The target was a bacterial endonuclease.

Target sequence: MVNKAWFVYLLHCANNSLYCGVSNDIAKRIRQHNGEIKGGAKYTRAYAPCELVYQEKASNKSQALKREYEIKQMSRADKLLLVEKQRKTTYKSPVKIVVLMS

Starting minibinder sequence: DEFFDALGMSDDDIMEILREGTNALDNARARVTDPASPEALRLDALLRINNALTKELIEHMIRKEEEEAAANQ

Computed backbone of the complex, before any changes:
């Protein structure tokens, strides 16, 4: 049988807020949050559009819920660090910044 | 539990309410720059309460799923 992957995600919404949740169908969940189909959260519908800025795979729903809780304990700055680190995995490695600042 | 059963709310419904609350409180807290201000202290307290309820519900949901899986074996 096919196991559906569970994800923990962060959305960045029009009012500059971050929204953390879990889903086993992120593409559908984002459409719900943006009001394209039924089932979105009241918070994200109020501040649409919301953009997916971070996702992390978990082995099952239980692990996704635990990870969601861990991410929610982070400050906004630490959440943005997760976002930035994931964005950097899609770029070529830049010149080492630490050397330039020393 | 009896209060929420009377309202016809599932664990997932309650979790969504808590999720929305935590997300809203986190964003409100992030806008407050002075951590010693009365507003920051109130938001920190509300977050601590909401996080404790969330943790208890998550543990309940996990235990319930484990019991259901064992019962179906």
């Amino acid at each position: 049988m096919v196991n559906k992957a569970w994800f923990v995600y962060l959305l960045h919404c029009a009012n500059n807020s971050l929204y953390c949740g879990v889903s086993n169908d992120i593409a559908k969940r984002i459409r719900q949050h943006n009001g394209e189909i039924k089932g979105g959260a009241k918070y994200t519908r109020a501040y649409a559009p919301c953009e997916l800025v971070y996702q992390e795979k978990a082995s099952n729903k239980s692990q996704a819920l635990k990870r969601e809780y861990e991410i929610k304990q982070m400050s906004r700055a630490d959440k943005l660090l997760l976002v930035e680190k994931q964005r950097k995995t899609t770029y070529k490695s830049p010149v080492k910044i630490v050397v330039l600042m020393s | 539990d009896e209060f929420f059963d009377a309202l016809g709310m599932s664990d997932d419904d309650i979790m969504e309410i808590l999720r929305e609350g935590t997300n809203a409180l986190d964003n409100a807290r992030a806008r407050v720059t002075d951590p010693a201000s009365p507003e920051a202290l109130r938001l920190d307290a509300l977050l601590r309460i909401n996080n404790a309820l969330t943790k208890e519900l998550i543990e309940h949901m996990i235990r319930k799923e484990e019991e259901e899986a064992a019962a179906n074996q």

All structures and outcomes described here were predicted by a model rather than measured, and real binding may differ.

The first step, E2P, increased predicted affinity. Position 2 lay in the binder's first helix, and neither glutamate nor proline made a lasting contact with the target. Proline is often well tolerated at the start of a helix, but the contacts did not explain the gain; indeed, binder A30 loosened its contact with target R76. The substitution was carried forward.

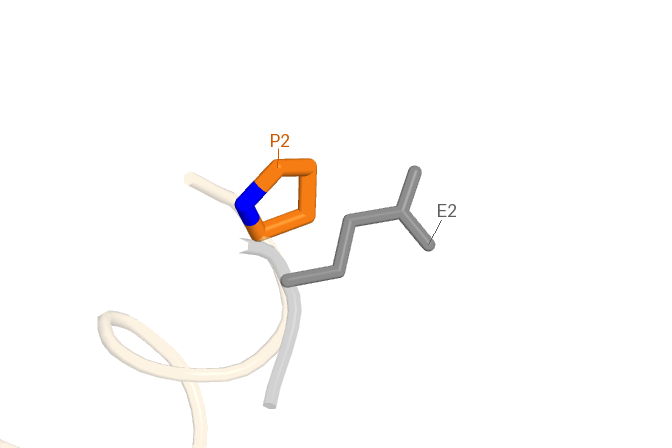
E2P, with the old binder laid onto the new pose and no target residue near enough to draw; close-ups show the old side chain in gray, the new in orange and target residues in blue. These views use one predicted model apiece and draw its polar contacts as dashes; the text counts only contacts that most of the models share.

The pair A24P and A30Y was computed to be strongly unfavorable. In the binder's second helix, A24 had rested against target Y43, and A30 had only grazed target R76. The variant could not be placed on the target with confidence. Proline within a helix breaks backbone hydrogen bonding and was a plausible cause, although the bulky tyrosine may have contributed. Neither was kept.

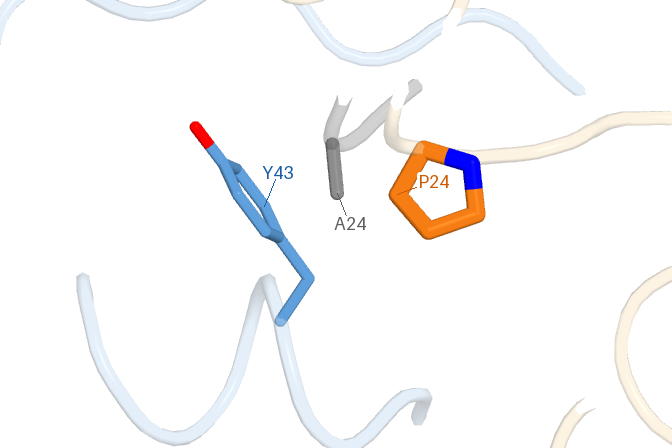
A24P beside target Y43, with the variant laid onto the earlier design's pose.

With N23D and D26S, also in the second helix, predicted affinity was essentially unchanged. Binder N23 had lain against target Y19 and hydrogen-bonded to the backbone of target C20. Aspartate gave up that bond, but hydrogen-bonded to Y19, touched target Y43 and formed a salt bridge with target K72. Serine at 26 lost the salt bridge to target K79. Gains and losses may have cancelled, and the pair was not adopted.

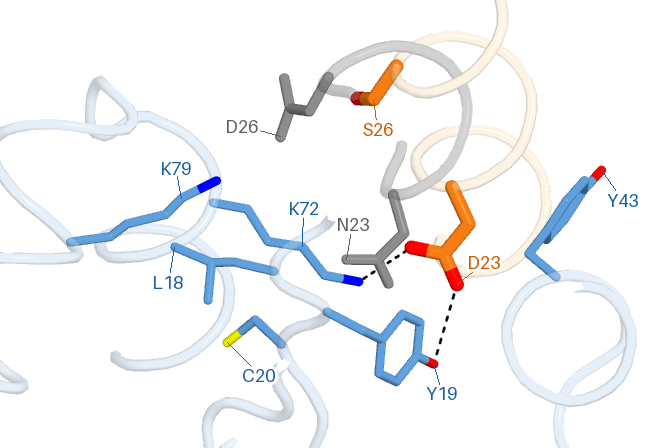
N23D and D26S with target Y19, C20, Y43, K72 and K79.

Combining D12E, R19K and M61Y sharply decreased predicted affinity. Binder D12 had paired with target K61, R19 had lain against target Y19 while forming a salt bridge with target E68, and M61, in the third helix, had covered target L65. No reliable pose emerged for the variant. Both charges were conserved, so altered reach or shape may have mattered, but no single substitution could be blamed. All were discarded.

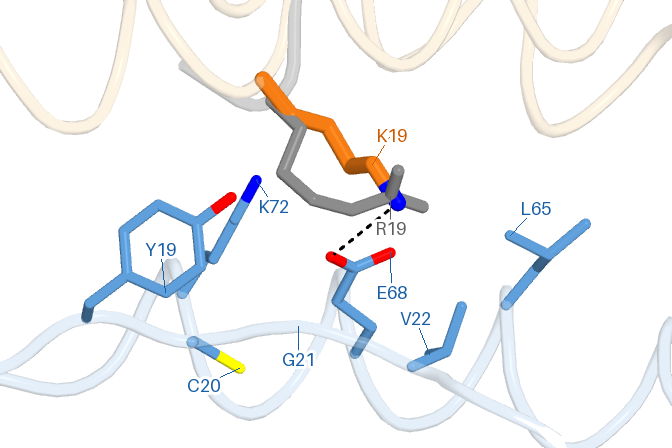
R19K among target Y19, L65, E68 and K72.

E16R, N23W and N27V together were computed to be highly unfavorable and were dropped. Reversing the charge at binder position 16 removed a salt bridge with target R29. Binder N23 and N27 had hydrogen-bonded to the target backbone at C20 and L18, respectively, and both bonds disappeared as the binder shifted. Tryptophan spread across a patch including target Y19, Y43 and Y47, and valine touched Y47, but this added surface apparently could not replace the polar pairings.

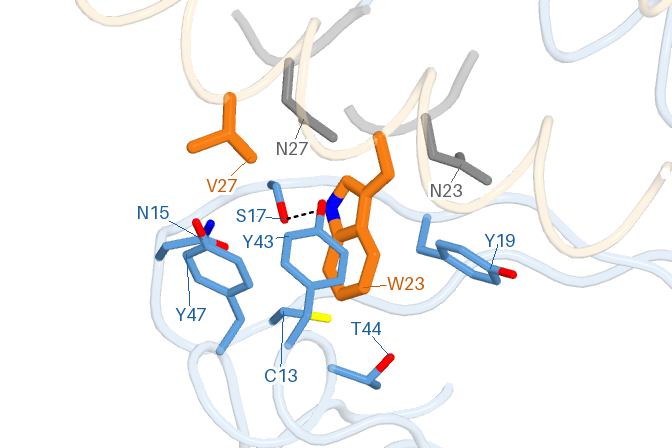
N23W and N27V with target C13, S17, Y19, Y43 and Y47.

The next step, T22Q with I62W, brought a large decrease in predicted affinity and was not retained. Each new side chain kept its predecessor's partners: target K72 for glutamine, and target S62 and K66 for tryptophan. Elsewhere, binder E20 and N27 lost their hydrogen bonds to the target backbone at Y43 and L18. Extra bulk at either site may have disturbed the seating of the second helix.

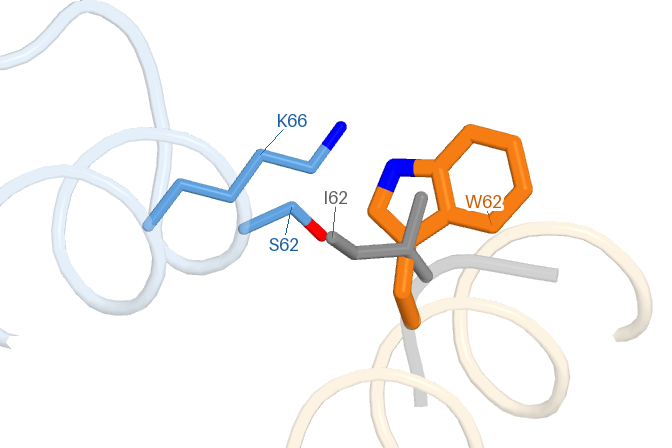
I62W beside target S62 and K66.

N27L alone decreased predicted affinity. The binder's asparagine had hydrogen-bonded to target Y43 and to the backbone of target L18, a strand residue. Leucine, similar in size but without an amide, merely lay against target N15 and S17, and binder N23 also lost its bond to target C20. This suggested that the site needed hydrogen bonding as well as shape, and N27 stayed.

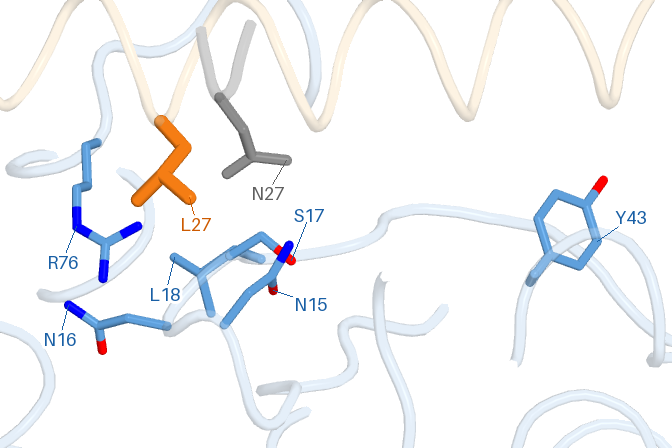
N27L with target N15, S17, L18 and Y43.

Predicted affinity decreased greatly with R19A, I62V and E65D, which were set aside. Alanine lost the arginine's contacts with target Y19 and E68, the pose moved, and binder N23 no longer bonded to target C20. In the third helix, valine still touched target S62 but not K66, while aspartate preserved the hydrogen bond to S62. Removal of the arginine seemed the likeliest cause, although it was not tested alone.

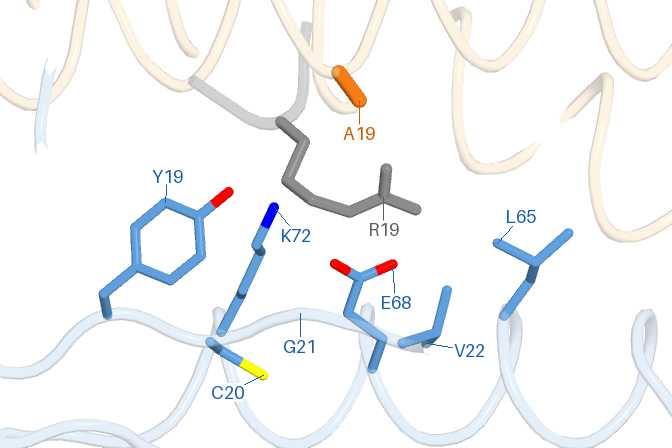
R19A among target Y19, L65, E68 and K72.

R19S, T22K and N51L, made together, were computed to be very unfavorable. Serine touched target Y19 and hydrogen-bonded to target K72, but the salt bridge to E68 was gone. Lysine bonded to the backbone of K72 while bringing its positive charge near target K79. Leucine gained fuller contact with target Y69, K72 and Q73. The lost ion pair and new repulsion may have outweighed that packing, and the best design so far stood.

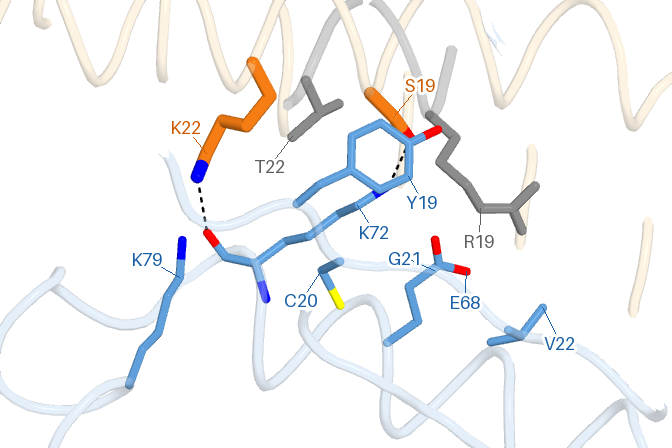
R19S and T22K with target Y19, E68, K72 and K79.

T22S with A52S increased predicted affinity, and both were carried forward. Serine at binder position 22 kept the contact that threonine had made with target K72 and added a hydrogen bond to it. Position 52, in the third helix, had no persistent target contact before or after. The new bond offered a reasonable explanation, though an indirect effect of A52S could not be excluded.

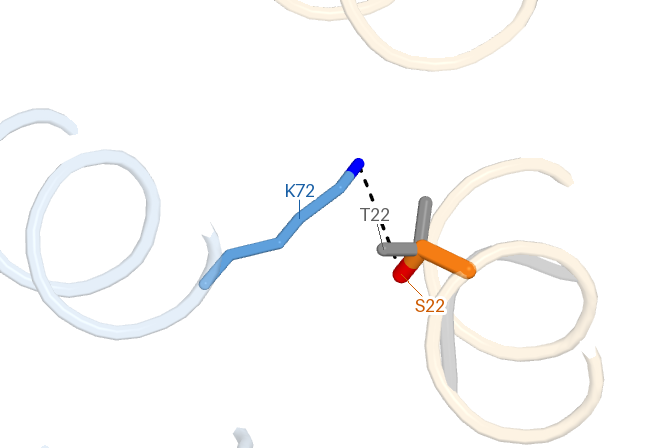
T22S beside target K72.

N23D, now made alone, caused a large decrease in predicted affinity and was rejected. Aspartate only brushed target L18, Y19 and Y43, the bond to the C20 backbone vanished, and binder N27 lost its bond to L18. Unlike an amide, a carboxylate cannot donate a hydrogen bond. The salt bridge to target K72, seen when D23 accompanied binder T22 and S26, did not form here, which may explain why the same substitution had earlier been tolerated.

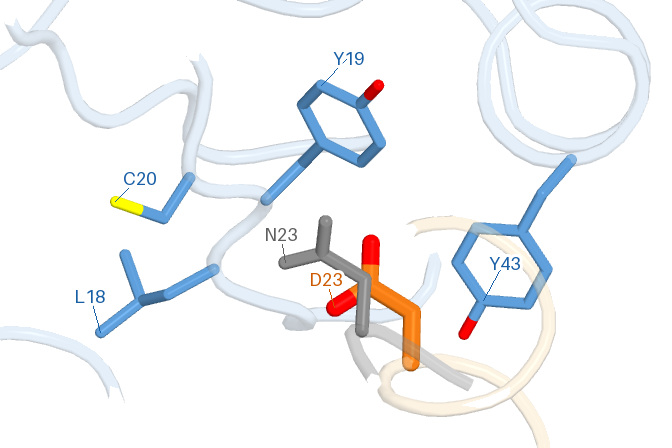
N23D with target L18, Y19, C20 and Y43.

A step combining E20W, I58D and E65V was computed to be strongly unfavorable and was not kept. Tryptophan exchanged the glutamate's hydrogen bond to the target backbone for broad contact around target Y19, H33 and Y43. Binder I58 had lain across target L65 and Y69; aspartate lost Y69 and put a negative charge near target E68, a poor chemical match. Valine touched target K61 but gave up the hydrogen bond to S62. Any of these could have contributed.

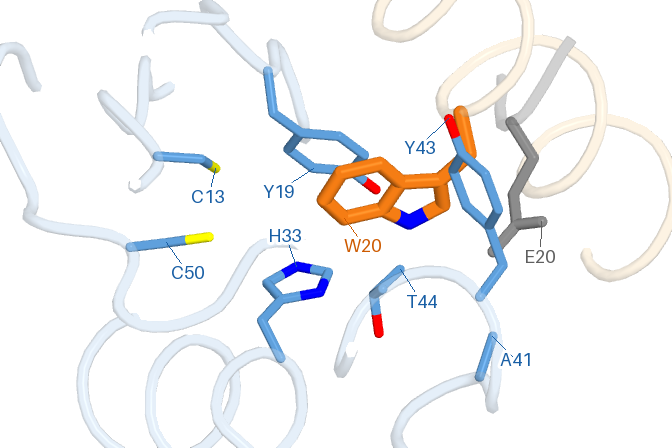
E20W among target C13, Y19, H33, Y43 and T44.

A71Q left predicted affinity about where it had been. Near the end of the binder's third helix, neither alanine nor glutamine engaged the target consistently, and the best design so far kept its alanine.

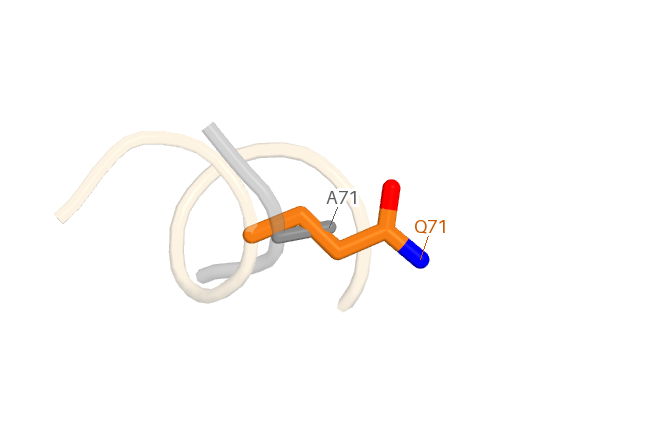
A71Q, with no target residue near enough to draw.

Predicted affinity decreased with D12I and M61L, so neither was adopted. Isoleucine could not keep the aspartate's salt bridge to target K61, and leucine scarcely reached target L65, against which the longer methionine had rested. Each substitution reduced contact, and their shares of the loss could not be separated.

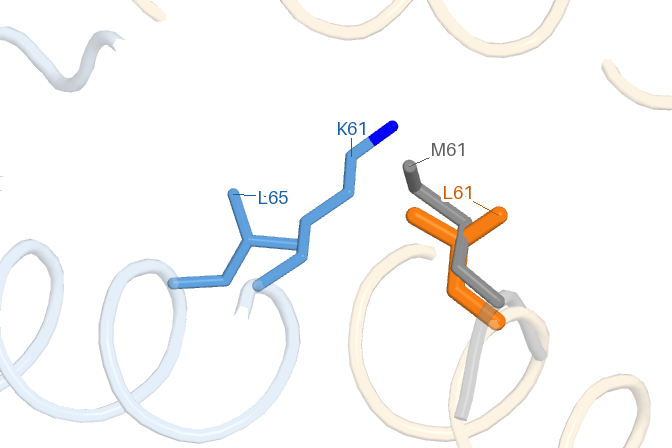
M61L near target K61 and L65.

D26G, N51F and E56R were together computed to be favorable and were carried forward. Binder N51 had touched target Y69 and hydrogen-bonded to Q73. Phenylalanine gave up that bond and settled against Y69, K72 and Q73, a helical surface where an aromatic ring and long side chains can accommodate a nonpolar group. Glycine lost the salt bridge to target K79, and position 56 made no stable target contact with either residue. The ring was therefore the likeliest source of the gain, though it was not isolated.

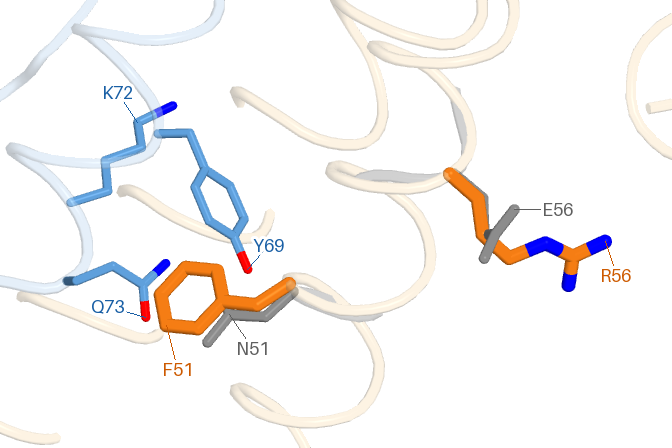
N51F and E56R with target Y69, K72 and Q73.

With E16D, A24L and F51V, predicted affinity decreased steeply, and the set was discarded. The shorter aspartate lost the salt bridge to target R29, and valine kept target Y69 and Q73 but no longer reached K72. Leucine touched target Y43, as alanine had. Lost reach at binder positions 16 and 51, or added bulk at 24, could have been responsible.

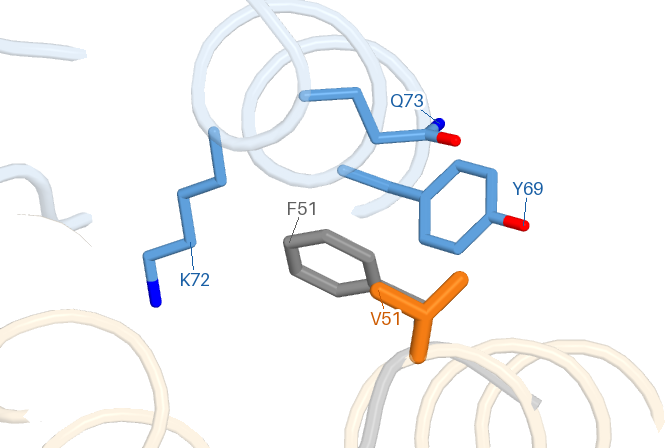
F51V beside target Y69, K72 and Q73.

The best design overall carried E2P, T22S, D26G, N51F, A52S and E56R. Its predicted affinity was far higher than that of the starting design, and its interface was modelled with confidence.

Final sequence: DPFFDALGMSDDDIMEILREGSNALGNARARVTDPASPEALRLDALLRINFSLTKRLIEHMIRKEEEEAAANQ

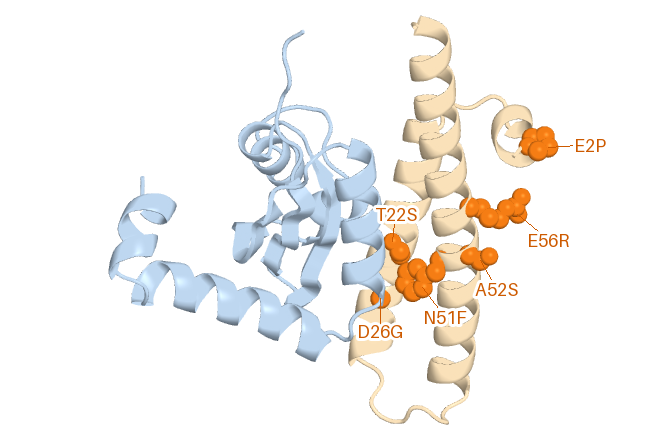
The whole final complex, with the target in pale blue, the binder in pale orange and side chains that differ from the start as orange spheres.

Against this target, the predictions favored a largely polar second helix. The binder's N23 and N27 supplied amides for the target backbone at C20 and L18, while D12, E16 and R19 complemented the charges of target K61, R29 and E68. Binder E20 bonded to the backbone of target Y43, and the small S22 and A24 fitted against target K72 and Y43. On the third helix, the predictions favored nonpolar side chains: an aromatic ring at 51 against target Y69, K72 and Q73, and I58, M61 and I62 along target S62, L65, K66 and Y69, with binder E65 adding a hydrogen bond to S62. The salt bridge from binder position 26 appeared dispensable.

The clearest changes to avoid were leucine at 27 and aspartate at 23 on its own. With less certainty, because they came in combinations, the predictions also disfavored replacing R19, breaking the salt bridges at 12 or 16, proline within the second helix, bulky residues at 20, 22 or 62, and a negative charge at 58. Broader contact did not rescue predicted affinity when large side chains displaced the hydrogen bonds to the target backbone.